# Antibody Fv designs against a Rieske domain-containing protein

The target is a Rieske domain-containing protein: MAFVRACGLSELEEDTPKRVELDGTPVSVVQTEGEVFAIHDICSHANVSLSEGEVEDCQIECWLHGSSFDLRTGKPSGLPATRPVPVYPVKIEGDDVLVSLNQES

The starting Fv, numbered sequentially along each chain, is: VH: QVQLLESGGGLVQPGRSLRLSCAASGFTLSKYVMHWVRQPPGKGLEWVSGSSKDGDITVYADSVKGRFTISRDSAKNSLHLQMNSLRVEDTALYYCAKLKQYELDDSGYYILESIWGQGTMVTVSS VL: AIRMTQSPSSLSASVGDRVTITCRASQSVNDALNWYQQKPGKAPNLLIYAASSLASGVPSRFSGSGSGTDFTLTISSLQPEDFATYYCQQDYDVPYTFGGGTKVEIK

Structure prediction before any mutation:
Amino acid sequence: MAFVRACGLSELEEDTPKRVELDGTPVSVVQTEGEVFAIHDICSHANVSLSEGEVEDCQIECWLHGSSFDLRTGKPSGLPATRPVPVYPVKIEGDDVLVSLNQES
Amino acid sequence: QVQLLESGGGLVQPGRSLRLSCAASGFTLSKYVMHWVRQPPGKGLEWVSGSSKDGDITVYADSVKGRFTISRDSAKNSLHLQMNSLRVEDTALYYCAKLKQYELDDSGYYILESIWGQGTMVTVSS
Amino acid sequence: AIRMTQSPSSLSASVGDRVTITCRASQSVNDALNWYQQKPGKAPNLLIYAASSLASGVPSRFSGSGSGTDFTLTISSLQPEDFATYYCQQDYDVPYTFGGGTKVEIK
């Protein structure tokens, strides 16, 4: 599937999620420990934006109930969430952060 | 030994303001999402407002949005509710609450409980 | 906001009876549905979370079921200490919303 530009790499700040909307899909773009990730922005447990949450140890945490998701796999690390959140392929070309919405799951 | 204690309620006229306080003891408020829930006399529970752990995200029921402001004072381990432009329908017992939280104990079991204060009464009447 | 419709609004029952209280959400809340018990003059206590899970210290005569929009609280054998008002509450979306309550009276 085609990659689309999500944002500039220079727009990202370490451990600060950036919410973008790609073809109507909300995506959280996260730079942490030298890598850039793209994860669907809505928690699988509740209707809450993951971009409003915190990033630590390559996990993103929902602020409302504390569900955490692995940024590499989208898998929850504990309750209350039991279902994964989609993770999208990312590539960097210059200052362009490119994301493909055709996830592998 | 954990406790929430609300204060600041009273009788006020419509259009006036009140500031509610909630002091926590036995635990640190900044570790938890905190809420205000109210109950008009003889009626059911109504969620009013919530605050993220650090206070950066605040959310409100439609009935109070624009009039009420939730805030925290980390130095005093306290939660606050500024209530402006009060109306008769704001008359209620106001609870400060830590709603359910998913925490693991030392044995790997989830600790699930809620903590509520006893409430502080706000009466808005001419 | 997600509207929670709770029924009945009140009921009278005898000790030992099976009591059933229902709660309907105006849209799906998945399993993000809690039940609280409130006794007169007291703050609410959490009974059930995630639709069917018992909170710490809650007697096994309480049970919850349902998902999506339709939920049920059951007390399998009513005890004198169960005289209280019961509320459902969704925490799927903000604003959180409560049902209107069910007052349970012992005959």

All structures and binding outcomes here are computational predictions, and none comes from an assay.

## Light CDR3 and the heavy-chain loops

Light p.Tyr92Asp makes for a worse predicted binder. Light Tyr92 lies against target His45, Ala46 and Asn47, forming a backbone-to-backbone hydrogen bond with Asn47. With aspartate, the complex cannot be modelled reliably. A short, charged side chain probably cannot cover this loop as the ring does, and the starting sequence remains the working design.

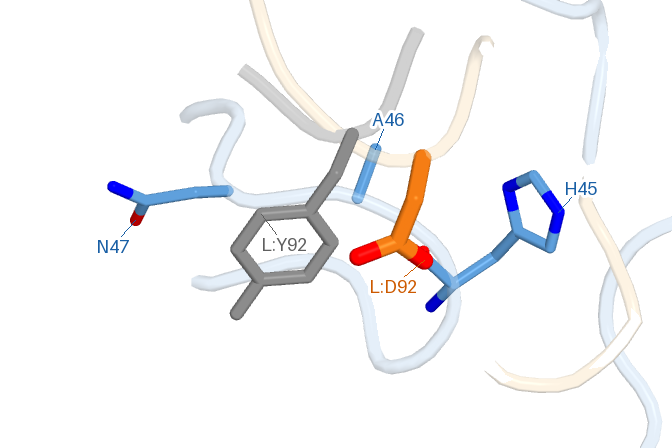
Light p.Tyr92Asp beside target His45, Ala46 and Asn47, with the old side chain gray, the new one orange and target residues blue. The close-ups each come from a single predicted structure, whose polar contacts are dashed; the text follows the consensus of the predictions, so the two can differ.

For heavy p.Tyr102Glu / light p.Ala32Asn, the predicted outcome is a gain of affinity, and this becomes the working design. Light Ala32 only grazes target His45, whereas asparagine hydrogen-bonds to its backbone. In heavy CDR3, Glu102 keeps the tyrosine's contact with target Pro80 but leaves Leu79, where heavy Tyr109 takes over from heavy Tyr110. The salt bridge from heavy Lys53 to target Glu61 disappears. The new hydrogen bond plausibly helps, but neither replacement can be credited alone.

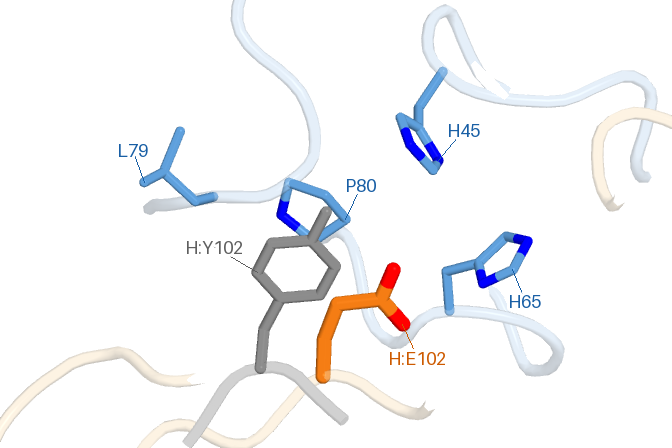
Heavy p.Tyr102Glu with target His45, His65, Leu79 and Pro80.

Against the working design, heavy p.Ile57Asp / p.Val59Met loses heavily on predicted affinity. Both original CDR2 side chains rest on target Trp63, and heavy Ile57 also meets target Glu52. The variant has no dependable binding position. Aspartate would put charge beside an indole and another carboxylate, while methionine may fit poorly in valine's space.

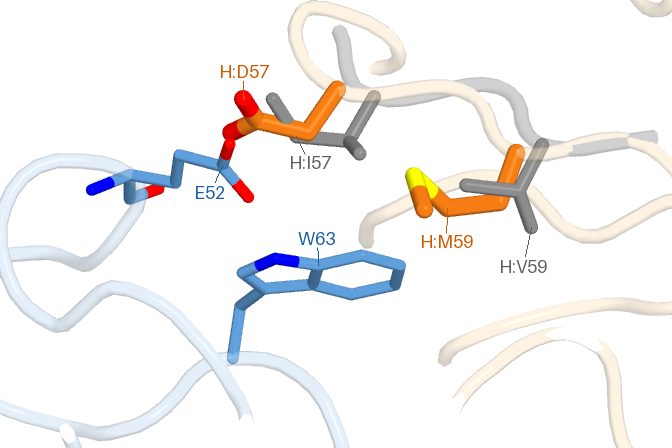
Heavy p.Ile57Asp / p.Val59Met with target Glu52 and Trp63.

Heavy p.Lys100Leu is expected to weaken binding and is dropped. The CDR3 lysine has no persistent target contact, and leucine only brushes target His65. The heavy Lys53 salt bridge returns and heavy Glu102 gains a backbone hydrogen bond with His65, so the contacts do not explain the loss.

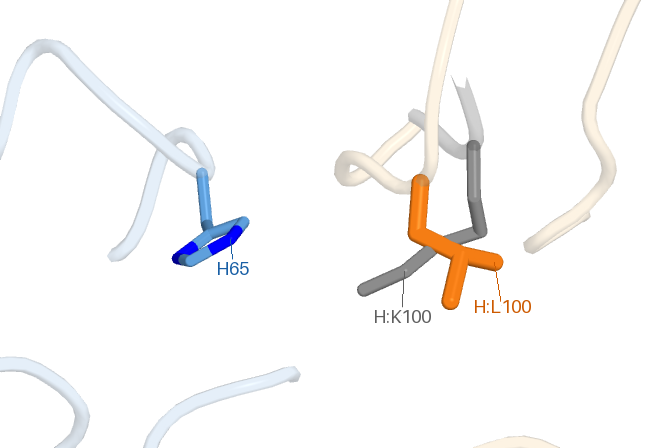
Heavy p.Lys100Leu with target His65.

## The light chain at target Ser44 to Asn47

The computed affinity of light p.Asn32His comes out far behind that of the working design. Asparagine in this CDR1 position hydrogen-bonds to the backbone of target His45, while histidine leaves the complex without a reliable model. Although also polar, its bulkier ring may be unable to adopt the same bonding geometry.

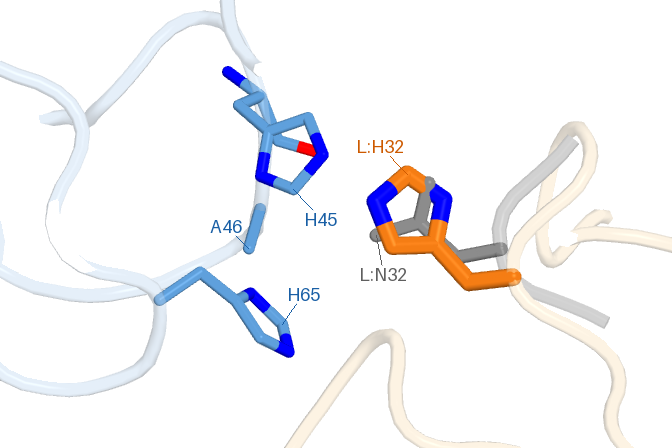
Light p.Asn32His with target His45, Ala46 and His65.

The predicted effect of light p.Asn30His is about null, and the working design stands. Light Asn30 just reaches target Ser44, His45 and Arg83, and histidine makes no lasting contact. These peripheral contacts appear to contribute little.

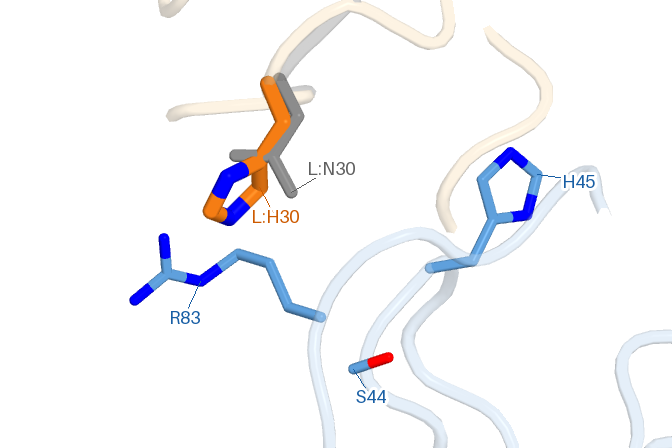
Light p.Asn30His with target Ser44, His45 and Arg83.

Light p.Asn32Asp / p.Tyr92Phe makes for a worse binder in the model. Phenylalanine preserves the tyrosine's contacts with target His45 to Asn47. Aspartate loses the hydrogen bond to the His45 backbone and only skims target His45 and His65. Heavy Glu102 leaves target Pro80 to bond with His65 and Ser67, and the heavy Lys53 salt bridge returns, without rescuing the design. Losing asparagine's amide donor is a plausible cause, though phenylalanine may share responsibility.

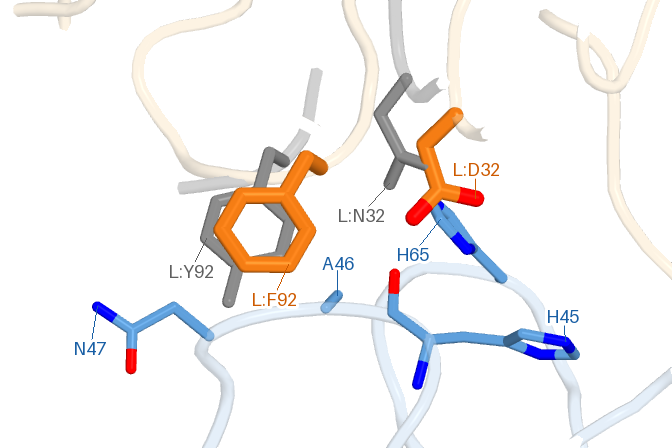
Light p.Asn32Asp / p.Tyr92Phe with target His45, Ala46, Asn47 and His65.

For light p.Asp93Glu, the prediction is a gain of affinity, and the replacement is carried forward. Both acids hydrogen-bond to target Asn47, although glutamate no longer packs against it. Heavy Lys53 regains its salt bridge to target Glu61. The longer side chain may allow a more relaxed hydrogen bond; the salt bridge alone is a doubtful explanation, since it also appears in poorer designs.

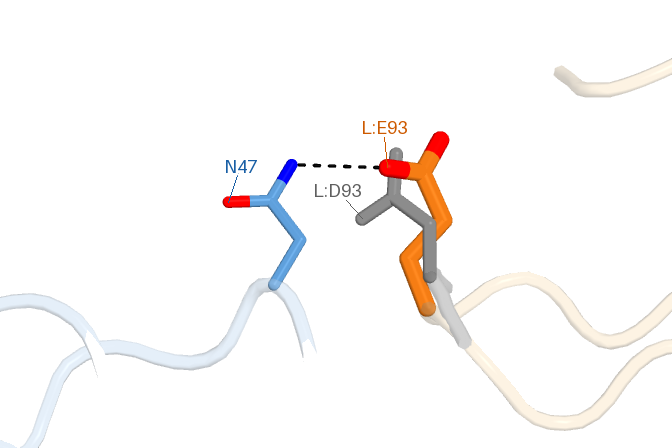
Light p.Asp93Glu with target Asn47.

## Heavy CDR2 and CDR3

Heavy p.Asp54Ile / p.Tyr109Lys roughly ties with the working design on predicted affinity and is not adopted. Isoleucine removes a negative charge near target Glu54 and makes only marginal contact with it. Lysine gives up the tyrosine's packing on target Leu79. Relief of repulsion may offset lost packing, or both effects may be small.

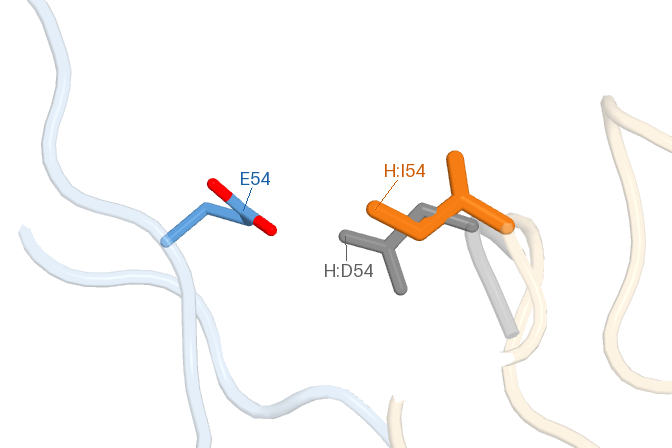
Heavy p.Asp54Ile with target Glu54.

Heavy p.Glu102Asn is expected to weaken binding, so glutamate stays. Asparagine retains the contact with target Pro80 and adds a hydrogen bond to the backbone of target Leu79. The contacts therefore do not account for the result, though glutamate's charge or reach may matter.

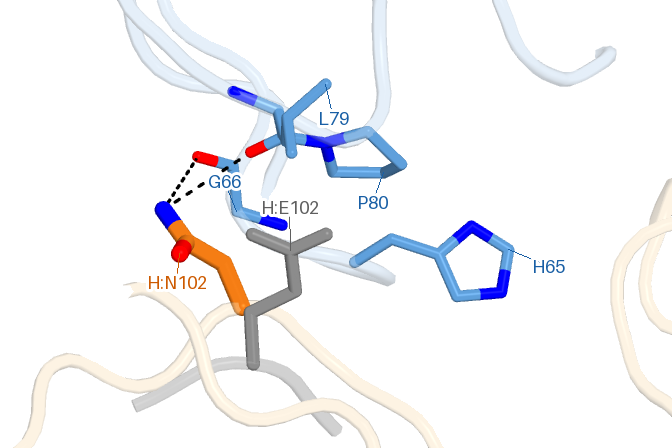
Heavy p.Glu102Asn with target His65, Gly66, Leu79 and Pro80.

The computed affinity of heavy p.Asp56Thr / p.Ile57Val comes out ahead, making it the working design. Valine maintains isoleucine's packing on target Glu52 and Trp63, and neither residue at heavy position 56 engages the target steadily. The contacts show no clear cause. Removing an acid near an acidic target surface could help, as could the smaller hydrophobic side chain.

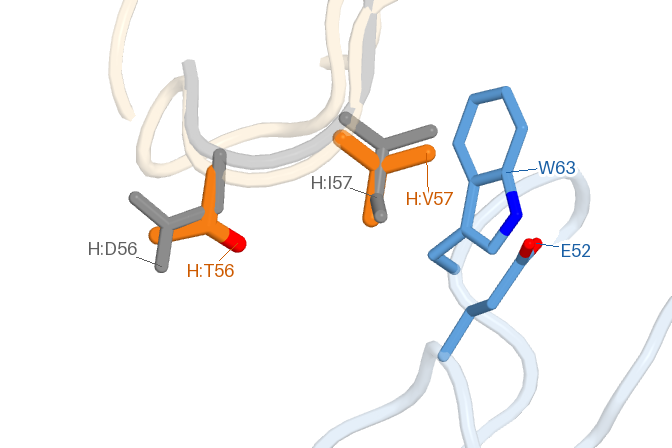
Heavy p.Asp56Thr / p.Ile57Val with target Glu52 and Trp63.

## Around the target histidines and Trp63

The predicted effect of heavy p.Glu102Val / light p.Tyr96Trp is strongly unfavorable. In the working design, heavy Glu102 now only grazes target His65 and Pro80, and valine keeps just the faint Pro80 contact. In light CDR3, tryptophan extends the tyrosine's packing from target Leu64 to His65. Light Asn32 gains packing on target His45, and light Asp91 a hydrogen bond to His65. These additions leave the loss unexplained, although crowding by the indole or removal of the carboxylate could contribute.

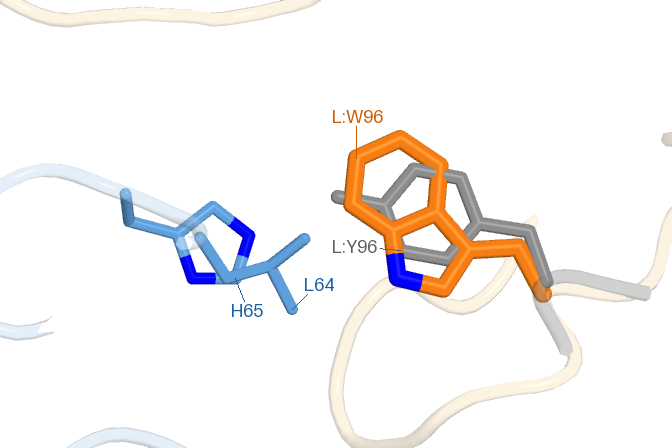
Light p.Tyr96Trp with target Leu64 and His65.

Heavy p.Ser51Pro / light p.Tyr92Phe makes for a worse predicted binder. Proline, like serine, sits at the fringe of target Trp63. Phenylalanine keeps the packing on target Ala46 and Asn47 and the backbone hydrogen bond, while light Val94 gains contact with Trp63. Proline may strain the heavy CDR2 backbone, but both designs containing light Phe92 fare worse, so the missing hydroxyl could also matter.

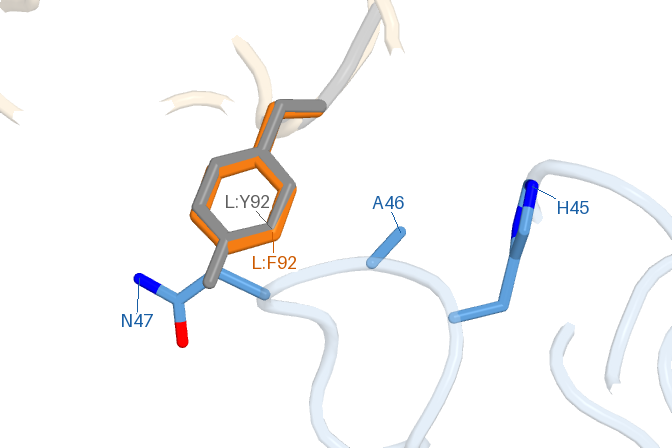
Light p.Tyr92Phe with target His45, Ala46 and Asn47.

For light p.Tyr96Asp, the computed outcome is a loss of affinity. Tyrosine packs against target Leu64, whereas aspartate holds no stable contact. Light Val94 picks up target Trp63 as heavy Val59 loses it. A short, charged side chain is probably a poor neighbor for this nonpolar patch.

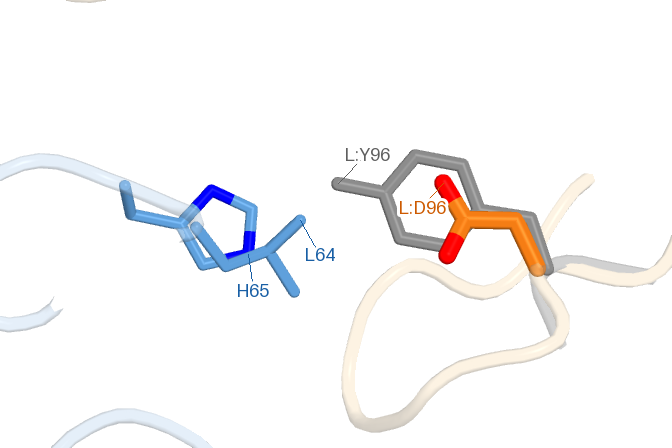
Light p.Tyr96Asp with target Leu64 and His65.

Heavy p.Leu104Lys / light p.Tyr96Leu wins on predicted affinity and becomes the working design. Heavy Leu104 has no regular partner, but lysine hydrogen-bonds to the backbone of target Gly66. Light Leu96 only lightly contacts target Leu64, and light Val94 loses its packing there. Meanwhile, heavy Glu102 packs against and hydrogen-bonds to target His65, and heavy Tyr109 extends onto target Pro80. The lysine may anchor heavy CDR3 while the smaller, still nonpolar leucine lets it settle, but their contributions cannot be separated.

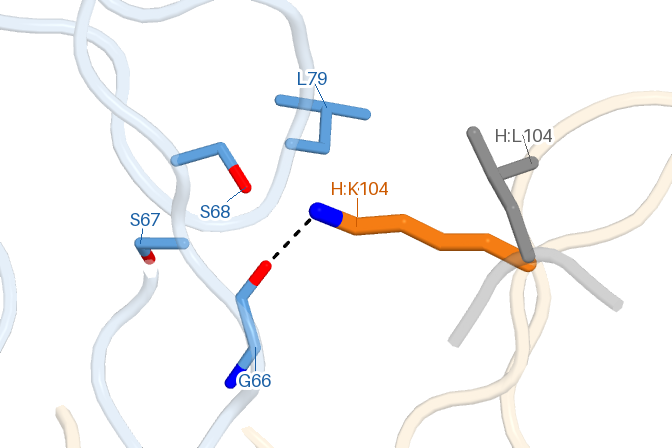
Heavy p.Leu104Lys with target Gly66, Ser67, Ser68 and Leu79.

Heavy p.Tyr109Trp / light p.Asn32Ala is expected to weaken binding greatly and is dropped. Tryptophan loses the tyrosine's packing on target Leu79 and Pro80, and alanine loses the asparagine's hydrogen bonding to target His45. Heavy Glu102 and Lys104 also release target His65 and Gly66. Heavy Tyr110 reaches Leu79 and light Asp91 gains a hydrogen bond to His65, apparently without compensating. The loss seems to spread across the interface, and either replacement could start it.

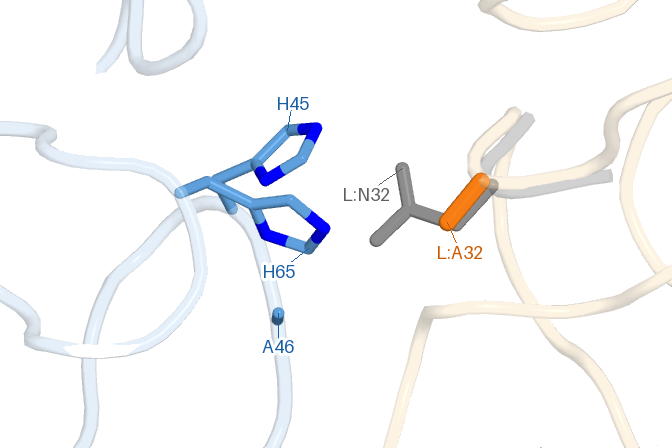
Light p.Asn32Ala with target His45, Ala46 and His65.

## What the predictions favor at this interface

The best design carries heavy p.Asp56Thr / p.Ile57Val / p.Tyr102Glu / p.Leu104Lys and light p.Ala32Asn / p.Asp93Glu / p.Tyr96Leu. It is predicted to bind far better than the starting Fv, with a confidently modelled interface.

Its sequence is: VH: QVQLLESGGGLVQPGRSLRLSCAASGFTLSKYVMHWVRQPPGKGLEWVSGSSKDGTVTVYADSVKGRFTISRDSAKNSLHLQMNSLRVEDTALYYCAKLKQEEKDDSGYYILESIWGQGTMVTVSS VL: AIRMTQSPSSLSASVGDRVTITCRASQSVNDNLNWYQQKPGKAPNLLIYAASSLASGVPSRFSGSGSGTDFTLTISSLQPEDFATYYCQQDYEVPLTFGGGTKVEIK

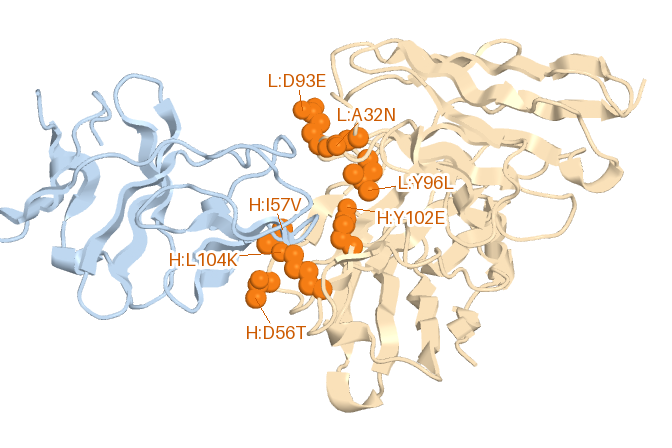
The whole final complex, with the target pale blue, the binder pale orange and side chains that differ from the start as orange spheres.

At target His45 to Asn47, the predictions favor a compact amide at light 32, tyrosine at light 92 and the longer acid, glutamate, at light 93. Around target Trp63 and Leu64, they favor small nonpolar side chains: valines at heavy 33, 57 and 59 and light 94, with heavy Ser52 alongside. Leucine at light 96 is supported only together with heavy Lys104.

Target His65 and Gly66 take polar partners in light Asp91, heavy Glu102 and heavy Lys104, while heavy Tyr109 covers target Leu79 and Pro80. Heavy Lys53 pairs with target Glu61, although this bridge does not track predicted affinity, and heavy Asp54 remains near the like charge of target Glu54.

The single replacements argue against aspartate at light 92 or 96, histidine at light 32, leucine at heavy 100 and asparagine at heavy 102. Paired replacements, less conclusively, argue against aspartate at heavy 57, methionine at heavy 59, proline at heavy 51, and tryptophan at light 96 or heavy 109. Several designs gain contacts yet lose predicted affinity, so added contacts alone are a poor guide.